Designing a minibinder against a lettuce deoxynucleoside kinase domain-containing protein

The chemical problem at this site is one of mixed character. Exposed strands offer backbone hydrogen bonds and greasy, often aromatic side chains, while acidic groups sit nearby. A binder has to cover the nonpolar surface without leaving polar groups stranded.

Our target is a deoxynucleoside kinase domain-containing protein from Lactuca, or possibly one domain of it: MDENQVFPKVDVHYNGTFVPNPLVYFALEVLQLNEDANEFVFFDFIKYVEKLIDFRCKHVYFYIPEARLSERLQTLQNKCDYSEFLEVANAYRHVDVYIDHDNEPIFEWIQKEQPNNE

We start from this 87-residue minibinder: SLIEALVSLFLKIKSRNPNAGISILVGGEVLVLPPRRRSKKETLEILEEILALVEEFIEENRGDPEAVEAGRRIEKAIRRRMARLRR

In silico complex, binder last:
């Protein structure tokens, strides 16, 4: 934990797009949240984010620092996901959230980048 | 490679538009140009410059279908943001 950081830093990347092969997210907007994610339940967190970005969050992901390629992005779509998100945020003191505006099949793209044909 | 091209595009945008508030996630790393508070008009001007740079990127990479597709996806996102601001 950085000396003066009271709660985990959460950056929301939105108004962007996922690009496949290799997987990239290019965001035209980035917003740092000013609230402690630990003080929300999942539904309230999503409503808070939707209010700030002025956009409905249909598909939300977070990125696990230092994770393997196949585990880099995780869904943030229910309370179980949110619990894992909080664990990551508290462990690393920083987490990035990505909003998918195009309903892209992200995990199918990840699988195609790893052609294991044994 | 596509990653090198997209990082180069990101860095060019950052150099010319330090208030843009953009990011890129590539190869397990995140590069962020933090946003600065700006007016709707300033935001539209920045997006028009970014659009021009992306159109240049598409032309420079016209022999690489994956780079062209990546550029068109970014272009779509830019136009979506501009349309929302103009409402």
């Amino acid at each position: 934990m950085d000396e003066n950081q009271v709660f985990p830093k959460v950056d929301v990347h939105y108004n962007g797009t996922f690009v496949p092969n290799p997987l990239v997210y290019f965001a035209l907007e980035v917003l740092q949240l000013n609230e402690d994610a630990n003080e929300f339940v999942f539904f309230d967190f999503i409503k808070y984010v939707e209010k700030l970005i002025d956009f409905r969050c249909k598909h939300v992901y977070f990125y696990i620092p230092e994770a393997r390629l196949s585990e880099r992005l995780q869904t943030l779509q229910n309370k179980c996901d949110y619990s894992e998100f909080l664990e990551v945020a508290n462990a690393y003191r920083h987490v990035d959230v990505y909003i998918d505006h195009d309903n892209e099949p992200i995990f199918e793209w990840i699988q195609k980048e790893q052609p294991n044909n044994e | 490679s596509l990653i090198e091209a997209l990082v180069s595009l990101f860095l060019k945008i950052k150099s010319r538009n330090p208030n843009a508030g953009i990011s890129i996630l590539v190869g397990g790393e995140v590069l962020v140009l933090p946003p600065r508070r700006r007016s709707k008009k300033e935001t539209l001007e920045i997006l028009e410059e970014i659009l021009a740079l992306v159109e240049e990127f598409i032309e420079e990479n016209r022999g690489d279908p994956e780079a062209v597709e990546a550029g068109r996806r970014i272009e779509k996102a830019i136009r979506r943001r501009m349309a929302r601001l103009r409402r």

Every effect described here comes from comparing computer-predicted complexes, so neither the structures nor the outcomes are measurements. Mutations are always in the binder, and each step applies them to the running best.

1. We begin with I13W/L25F/R38Y/K76R. Binder I13 rests on the target's F26, L25 pairs its backbone with the target's Y25 and lies against Y63 and Y98, R38 grazes target E29, and K76 forms a salt bridge with target D102. Predicted binding is much weaker, and we keep the starting design. The variant cannot be placed reliably. The new aromatic rings may crowd the interface, but no single mutation can be blamed.

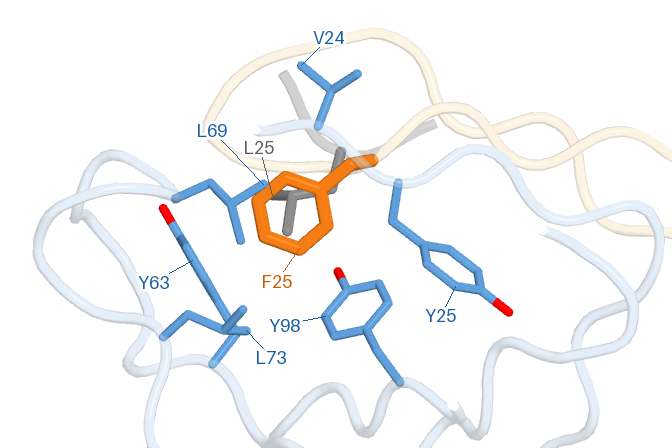
L25F near the target's Y25, Y63 and Y98, with the old side chain in gray, the new one in orange and target residues in blue. Each close-up shows one of several predicted models, with close polar atoms joined by dashes; the text goes by what most predictions agree on, which may be fewer bonds.

2. Next is A20M/I24F/V32L/R80K. Binder A20 has no steady partner, I24 covers the target's V24 and F26, and V32 brushes its H13 and V30. R80 reaches the target's G16 backbone, H101 and D102. This variant is predicted to bind more weakly and is set aside. The pose shifts: M20 finds the target's F26 and L28, but F24 leaves F26, and K80 retains only the D102 salt bridge. Lysine may be a poor substitute for arginine's broad, hydrogen-bonding tip.

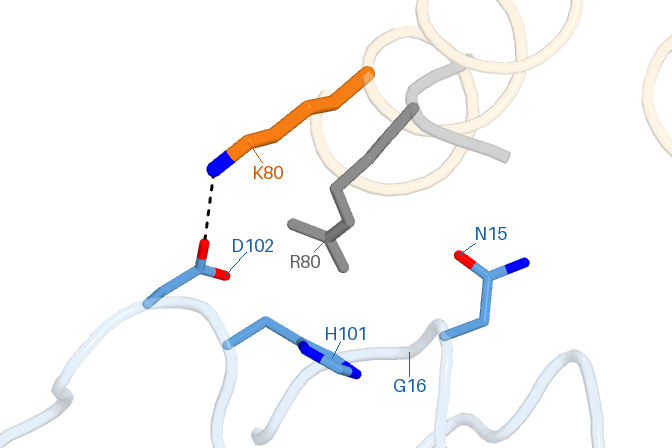
R80K with the target's G16, H101 and D102.

3. L25Q/I78A changes the binder's strand leucine beside target Y63 and Y98, and a helix isoleucine resting on target L28. Predicted binding is stronger, so this becomes the running best. Q25 keeps the backbone pairing and both tyrosine contacts, reaches the target's L69 and donates or accepts a hydrogen bond with Y98. A78 scarcely meets target L28, which binder I50 now contacts. Either the new hydrogen bond or repacking around the smaller alanine could explain the gain.

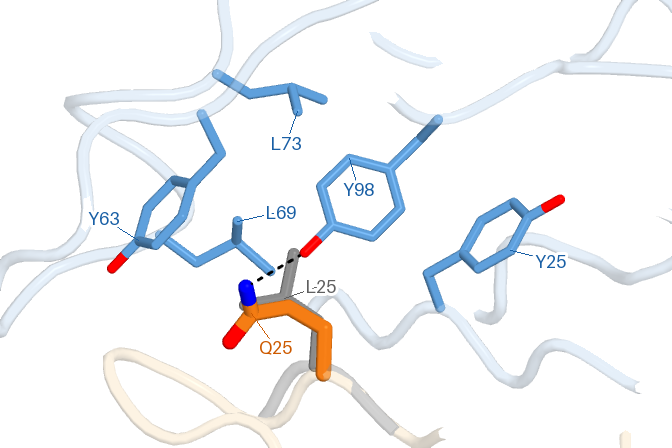
L25Q among the target's Y25, Y63, L69 and Y98.

4. Now consider I22V/Q25L/A78T/R81M. Binder I22 sits on target L28, A78 grazes it, and Q25 makes the contacts just described. R81 touches the target's N15 and F55 and forms a salt bridge with E29. The result is far weaker predicted binding, and we discard it. V22 moves to target F26, L25 loses the backbone pairing, and M81 cannot form a salt bridge. Binder K76 and R84 lose their salt bridges too, suggesting a broadly disturbed fit.

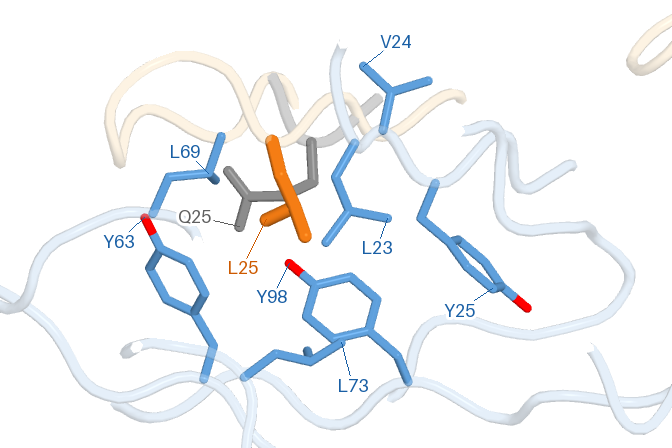
Q25L beside the target's Y25, Y63 and Y98.

5. In L9F/A20G/R38V/R81N, binder L9 starts on target F26, A20 has no partner, R38 skims target E29, and R81 pairs with that same acid. Predicted binding falls sharply, leaving the running best in place. F9 still meets target F26 and N81 hydrogen-bonds to target N15, but nothing here engages E29, and binder I22 and I50 both leave target L28. Those losses probably outweigh the new bonding.

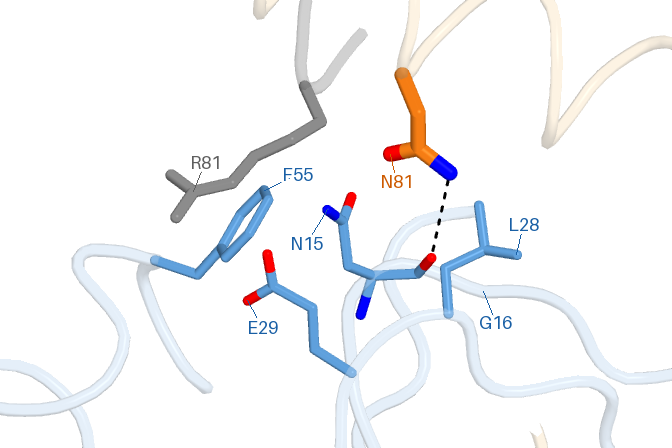
R81N with the target's N15, L28 and E29.

6. Q25L/E55R replaces the binder glutamine bonded to target Y98 and a glutamate with no steady target contact. Predicted binding is about the same, and we stay with the running best. L25 keeps the backbone pairing and lies against the target's Y25, Y63 and Y98, while R55 finds no partner. The side-chain hydrogen bond therefore looks dispensable, which hints that I78A contributed in step 3.

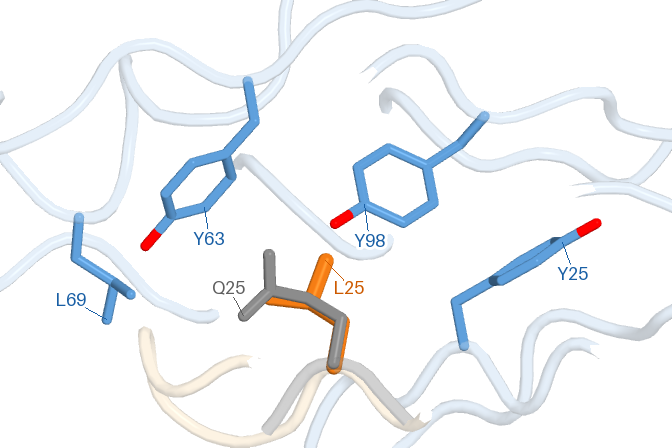
Q25L with the target's Y25, Y63, L69 and Y98.

7. A70L/R73N takes us to the binder's third helix. A70 sits on target V19, and R73 lies along the target's T17 and W109 while forming a salt bridge with E104. Much weaker binding is predicted, so neither mutation stays. No dependable pose emerges. Asparagine lacks arginine's reach and charge, and leucine may not fit where alanine did.

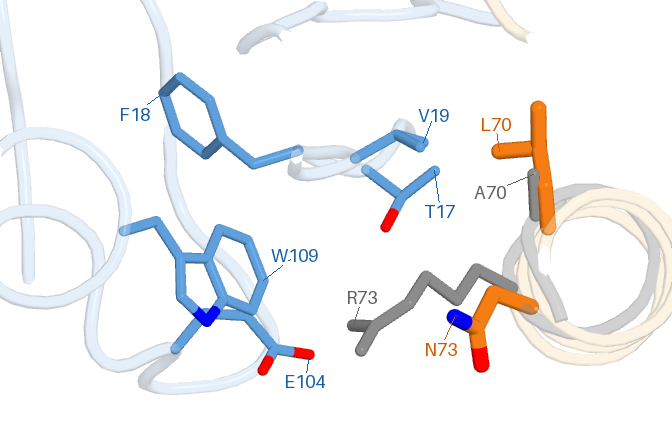
R73N and A70L, overlaid on the earlier design's pose, near the target's T17, V19, E104 and W109.

8. With S23L/E66Q, we change a binder serine that hydrogen-bonds to target H13 and pairs its backbone with target A27, plus a glutamate grazing target N21. Predicted binding is again far weaker, and the pair is dropped. L23 only brushes target Y25, binder Q25 loses its backbone pairing, and Q66 still just grazes N21. A bulky side chain without the serine hydroxyl plausibly pries the strands apart.

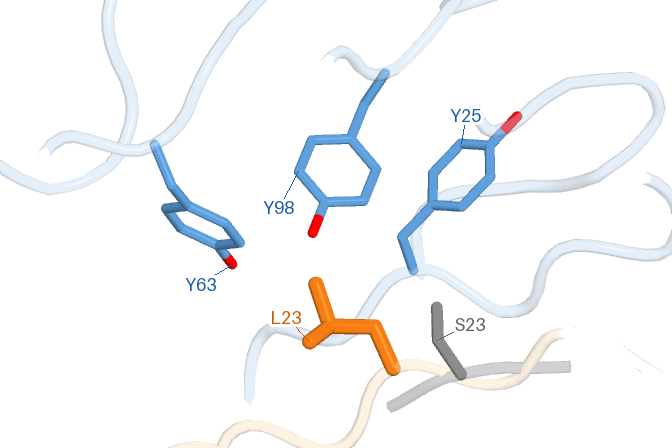
S23L, with the old binder overlaid on the new pose, near the target's Y25, Y63 and Y98.

9. R73H/R81E replaces the binder arginines that form salt bridges with the target's E104 and E29, respectively. Predicted binding weakens greatly, and both arginines remain. H73 touches the target's P20 and W109, and E81 hydrogen-bonds to its N15, but neither salt bridge survives. Putting a negative charge near target E29 probably adds to the cost.

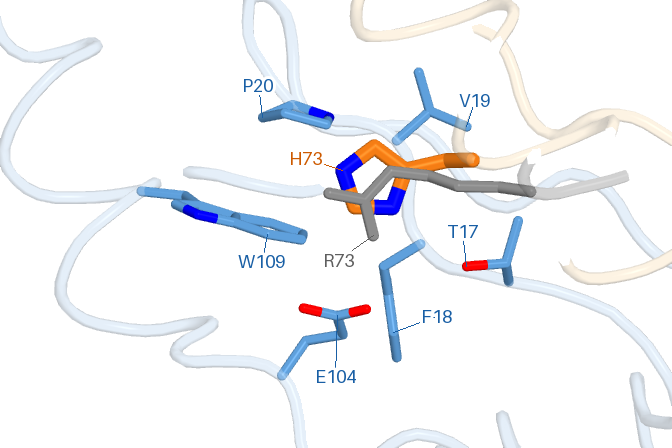
R73H with the target's T17, P20, E104 and W109.

10. P34R/E66Q alters a binder loop proline with no steady contact and the glutamate near target N21. This time predicted binding is stronger, and both mutations join the running best. R34 forms a salt bridge with target D11, and Q66 hydrogen-bonds to the N21 backbone. Binder R38 also pairs with target E29, and V32 settles on target V30. Added positive charge and one less acid seem to suit this acidic surface, though we cannot divide the credit.

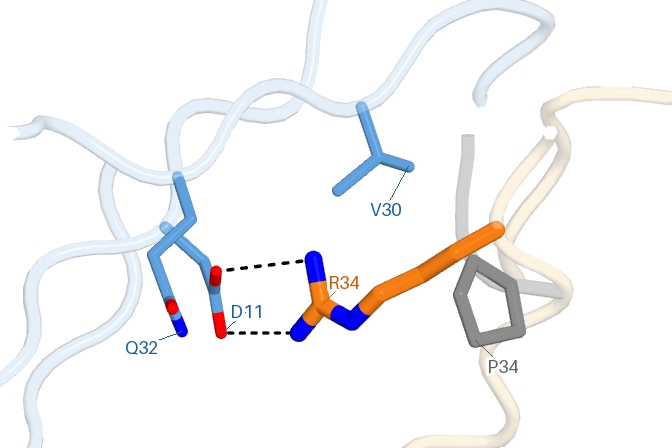
P34R with the target's D11, V30 and Q32.

11. Take R73T/R84E. Binder R73 spans the target's T17, W109 and E104, while R84 engages both the backbone and the carboxylate of target D54. Binding is predicted to be weaker, so we move on without them. T73 reaches only target T17, E84 has no steady partner, and binder K76 loses target D102. The likely cost is charge pairing along this helix.

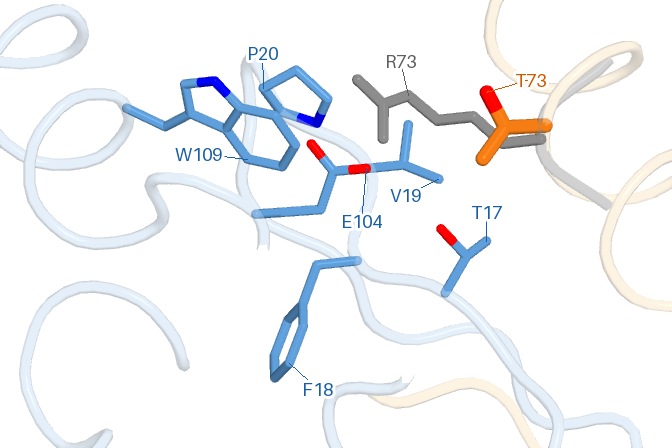
R73T near the target's T17, E104 and W109.

12. I50E/R73Q changes the binder isoleucine on target L28 and the arginine paired with target E104. Predicted binding is much weaker, and the running best holds. E50 hardly meets L28, Q73 keeps only target T17, and binder R80 lets go of the target's G16 and H101. A carboxylate is a poor partner for leucine, and glutamine apparently cannot replace the longer, charged arginine.

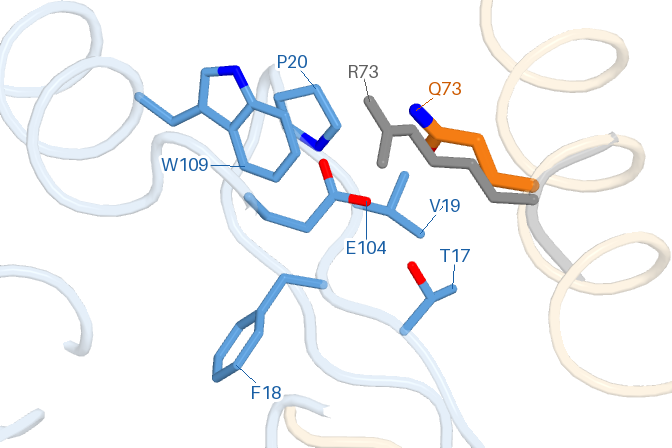
Glutamine in place of R73, with the target's T17, E104 and W109.

13. I22W/Q25V/R73M/K76N touches two regions. On the binder's strand, I22 contacts target L28 and Q25 pairs with target Y25. On its helix, R73 and K76 pair with the target's E104 and D102. Predicted binding drops steeply, and none is kept. The placement is too uncertain to read contacts from, though lost positive charge and an oversized tryptophan are both plausible causes.

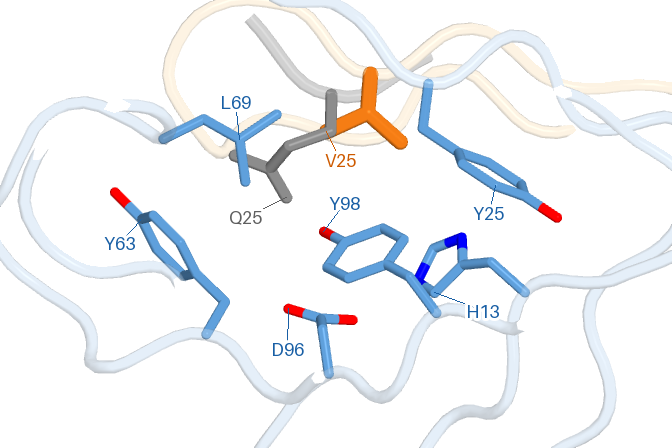
Q25V near the target's Y25, Y63, L69 and Y98.

14. In Q25K/V30T, binder Q25 starts with its hydrogen bond to target Y98, and binder V30 lightly touches the target's H13 and D96. Predicted binding is essentially unchanged, and we keep the running best. K25 preserves the backbone pairing and lies against the target's Y63, L69 and Y98, while T30 stays peripheral. Position 25 seems to accept several side chains, provided the strands stay paired.

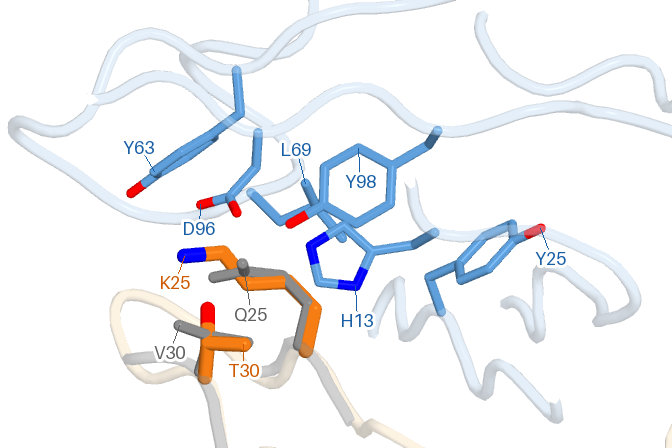
Q25K and V30T with the target's H13, Y25, Y63, D96 and Y98.

15. R73L/R80V replaces the binder arginine at the target's T17, W109 and E104, and the one at its G16, F55, H101 and D102. Far weaker predicted binding follows, and the variant is discarded. It has no trustworthy pose. Short hydrocarbon side chains presumably leave both target acids without these charged partners.

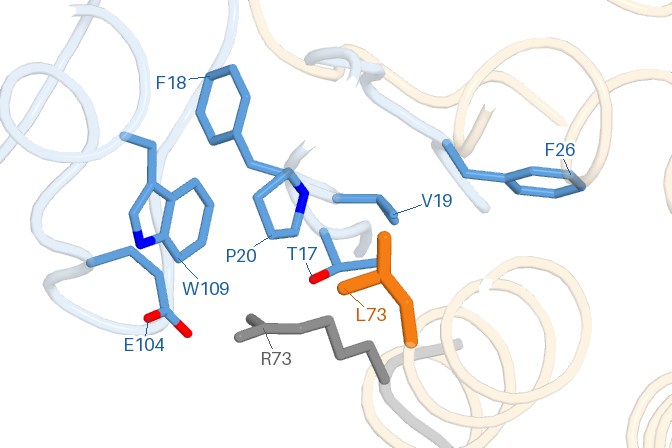
R73L, overlaid on the earlier design's pose, near the target's T17, E104 and W109.

16. We turn to L9N/G21Q/R81Y/R84Y. Binder L9 grazes target F26, G21 pairs its backbone with target E29, and R81 and R84 form salt bridges with the target's E29 and D54. Predicted binding is much weaker, so the set is dropped. The tyrosines hydrogen-bond to those same acids, but N9 and Q21 have no steady partners. Binder I13, I22 and I24 lose the target's F26, L28 and V24, respectively, so loosened hydrophobic packing may be responsible.

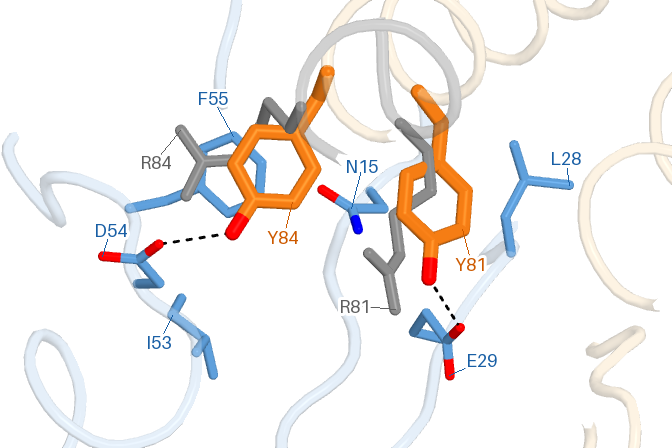
R81Y and R84Y with the target's N15, E29, D54 and F55.

17. G21S/I22L/E59R/R81Y changes binder G21 and R81, both engaging target E29, along with I22 on target L28 and E59, which has no steady contact. Predicted binding is stronger, giving a new running best. S21 hydrogen-bonds to the target's E29 and V30 backbone. Y81 lies against the target's N15 and E29 and also hydrogen-bonds to E29. L22 makes only light contacts and R59 no steady ones. The hydroxyls around E29 may explain the gain, but no mutation is isolated. R81Y also appeared in step 16, so its companions matter.

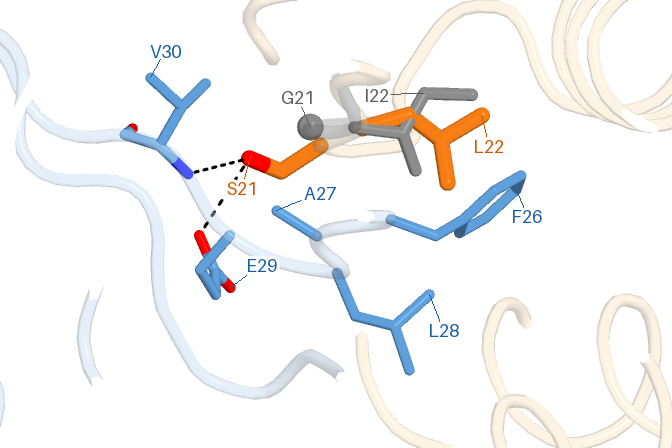
G21S and I22L beside the target's F26, A27, L28, E29 and V30.

That design is the overall best. It carries G21S/I22L/L25Q/P34R/E59R/E66Q/I78A/R81Y, has a confidently modelled interface, and is predicted to bind far more strongly than the start: SLIEALVSLFLKIKSRNPNASLSIQVGGEVLVLRPRRRSKKETLEILEEILALVEEFIRENRGDPQAVEAGRRIEKAARRYMARLRR

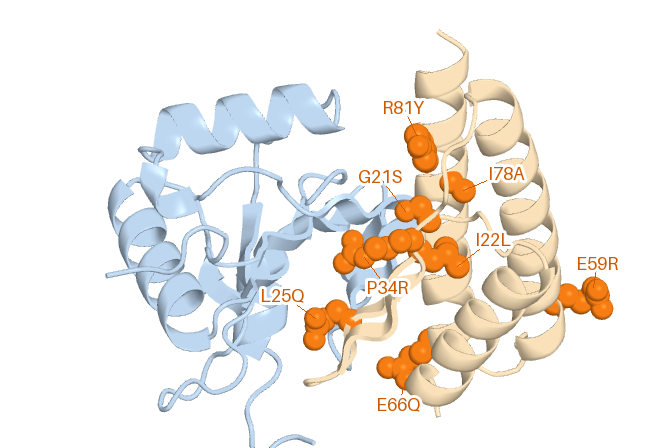
The final complex, with the target in pale blue, the binder in pale orange and side chains that differ from the start as orange spheres.

So what does this target want? The predictions favor a binder strand paired with the target's Y25 and A27, with a small, polar serine at binder position 23 and room for glutamine, leucine or lysine at 25. Around it they favor nonpolar cover: binder L6, L9, F10, I24, V26 and I74 over the target's V24 and F26, and I50 on its L28.

At the acidic rim, they favor long, positive side chains, with binder R73 at target E104, K76 and R80 at D102, R34 at D11 and R38 at E29. Binder R84 bonds to the backbone around target D54. R73 has the most consistent support, since every variant replacing it has weaker predicted binding, although each carries other mutations too. Target E29 also accepts hydroxyl partners, from binder S21 and Y81.

The predictions argue against bulky substitutions on the binder's pairing strand, new acids facing the target's acids or its L28, and trading away the basic side chains at binder positions 73, 76 and 80.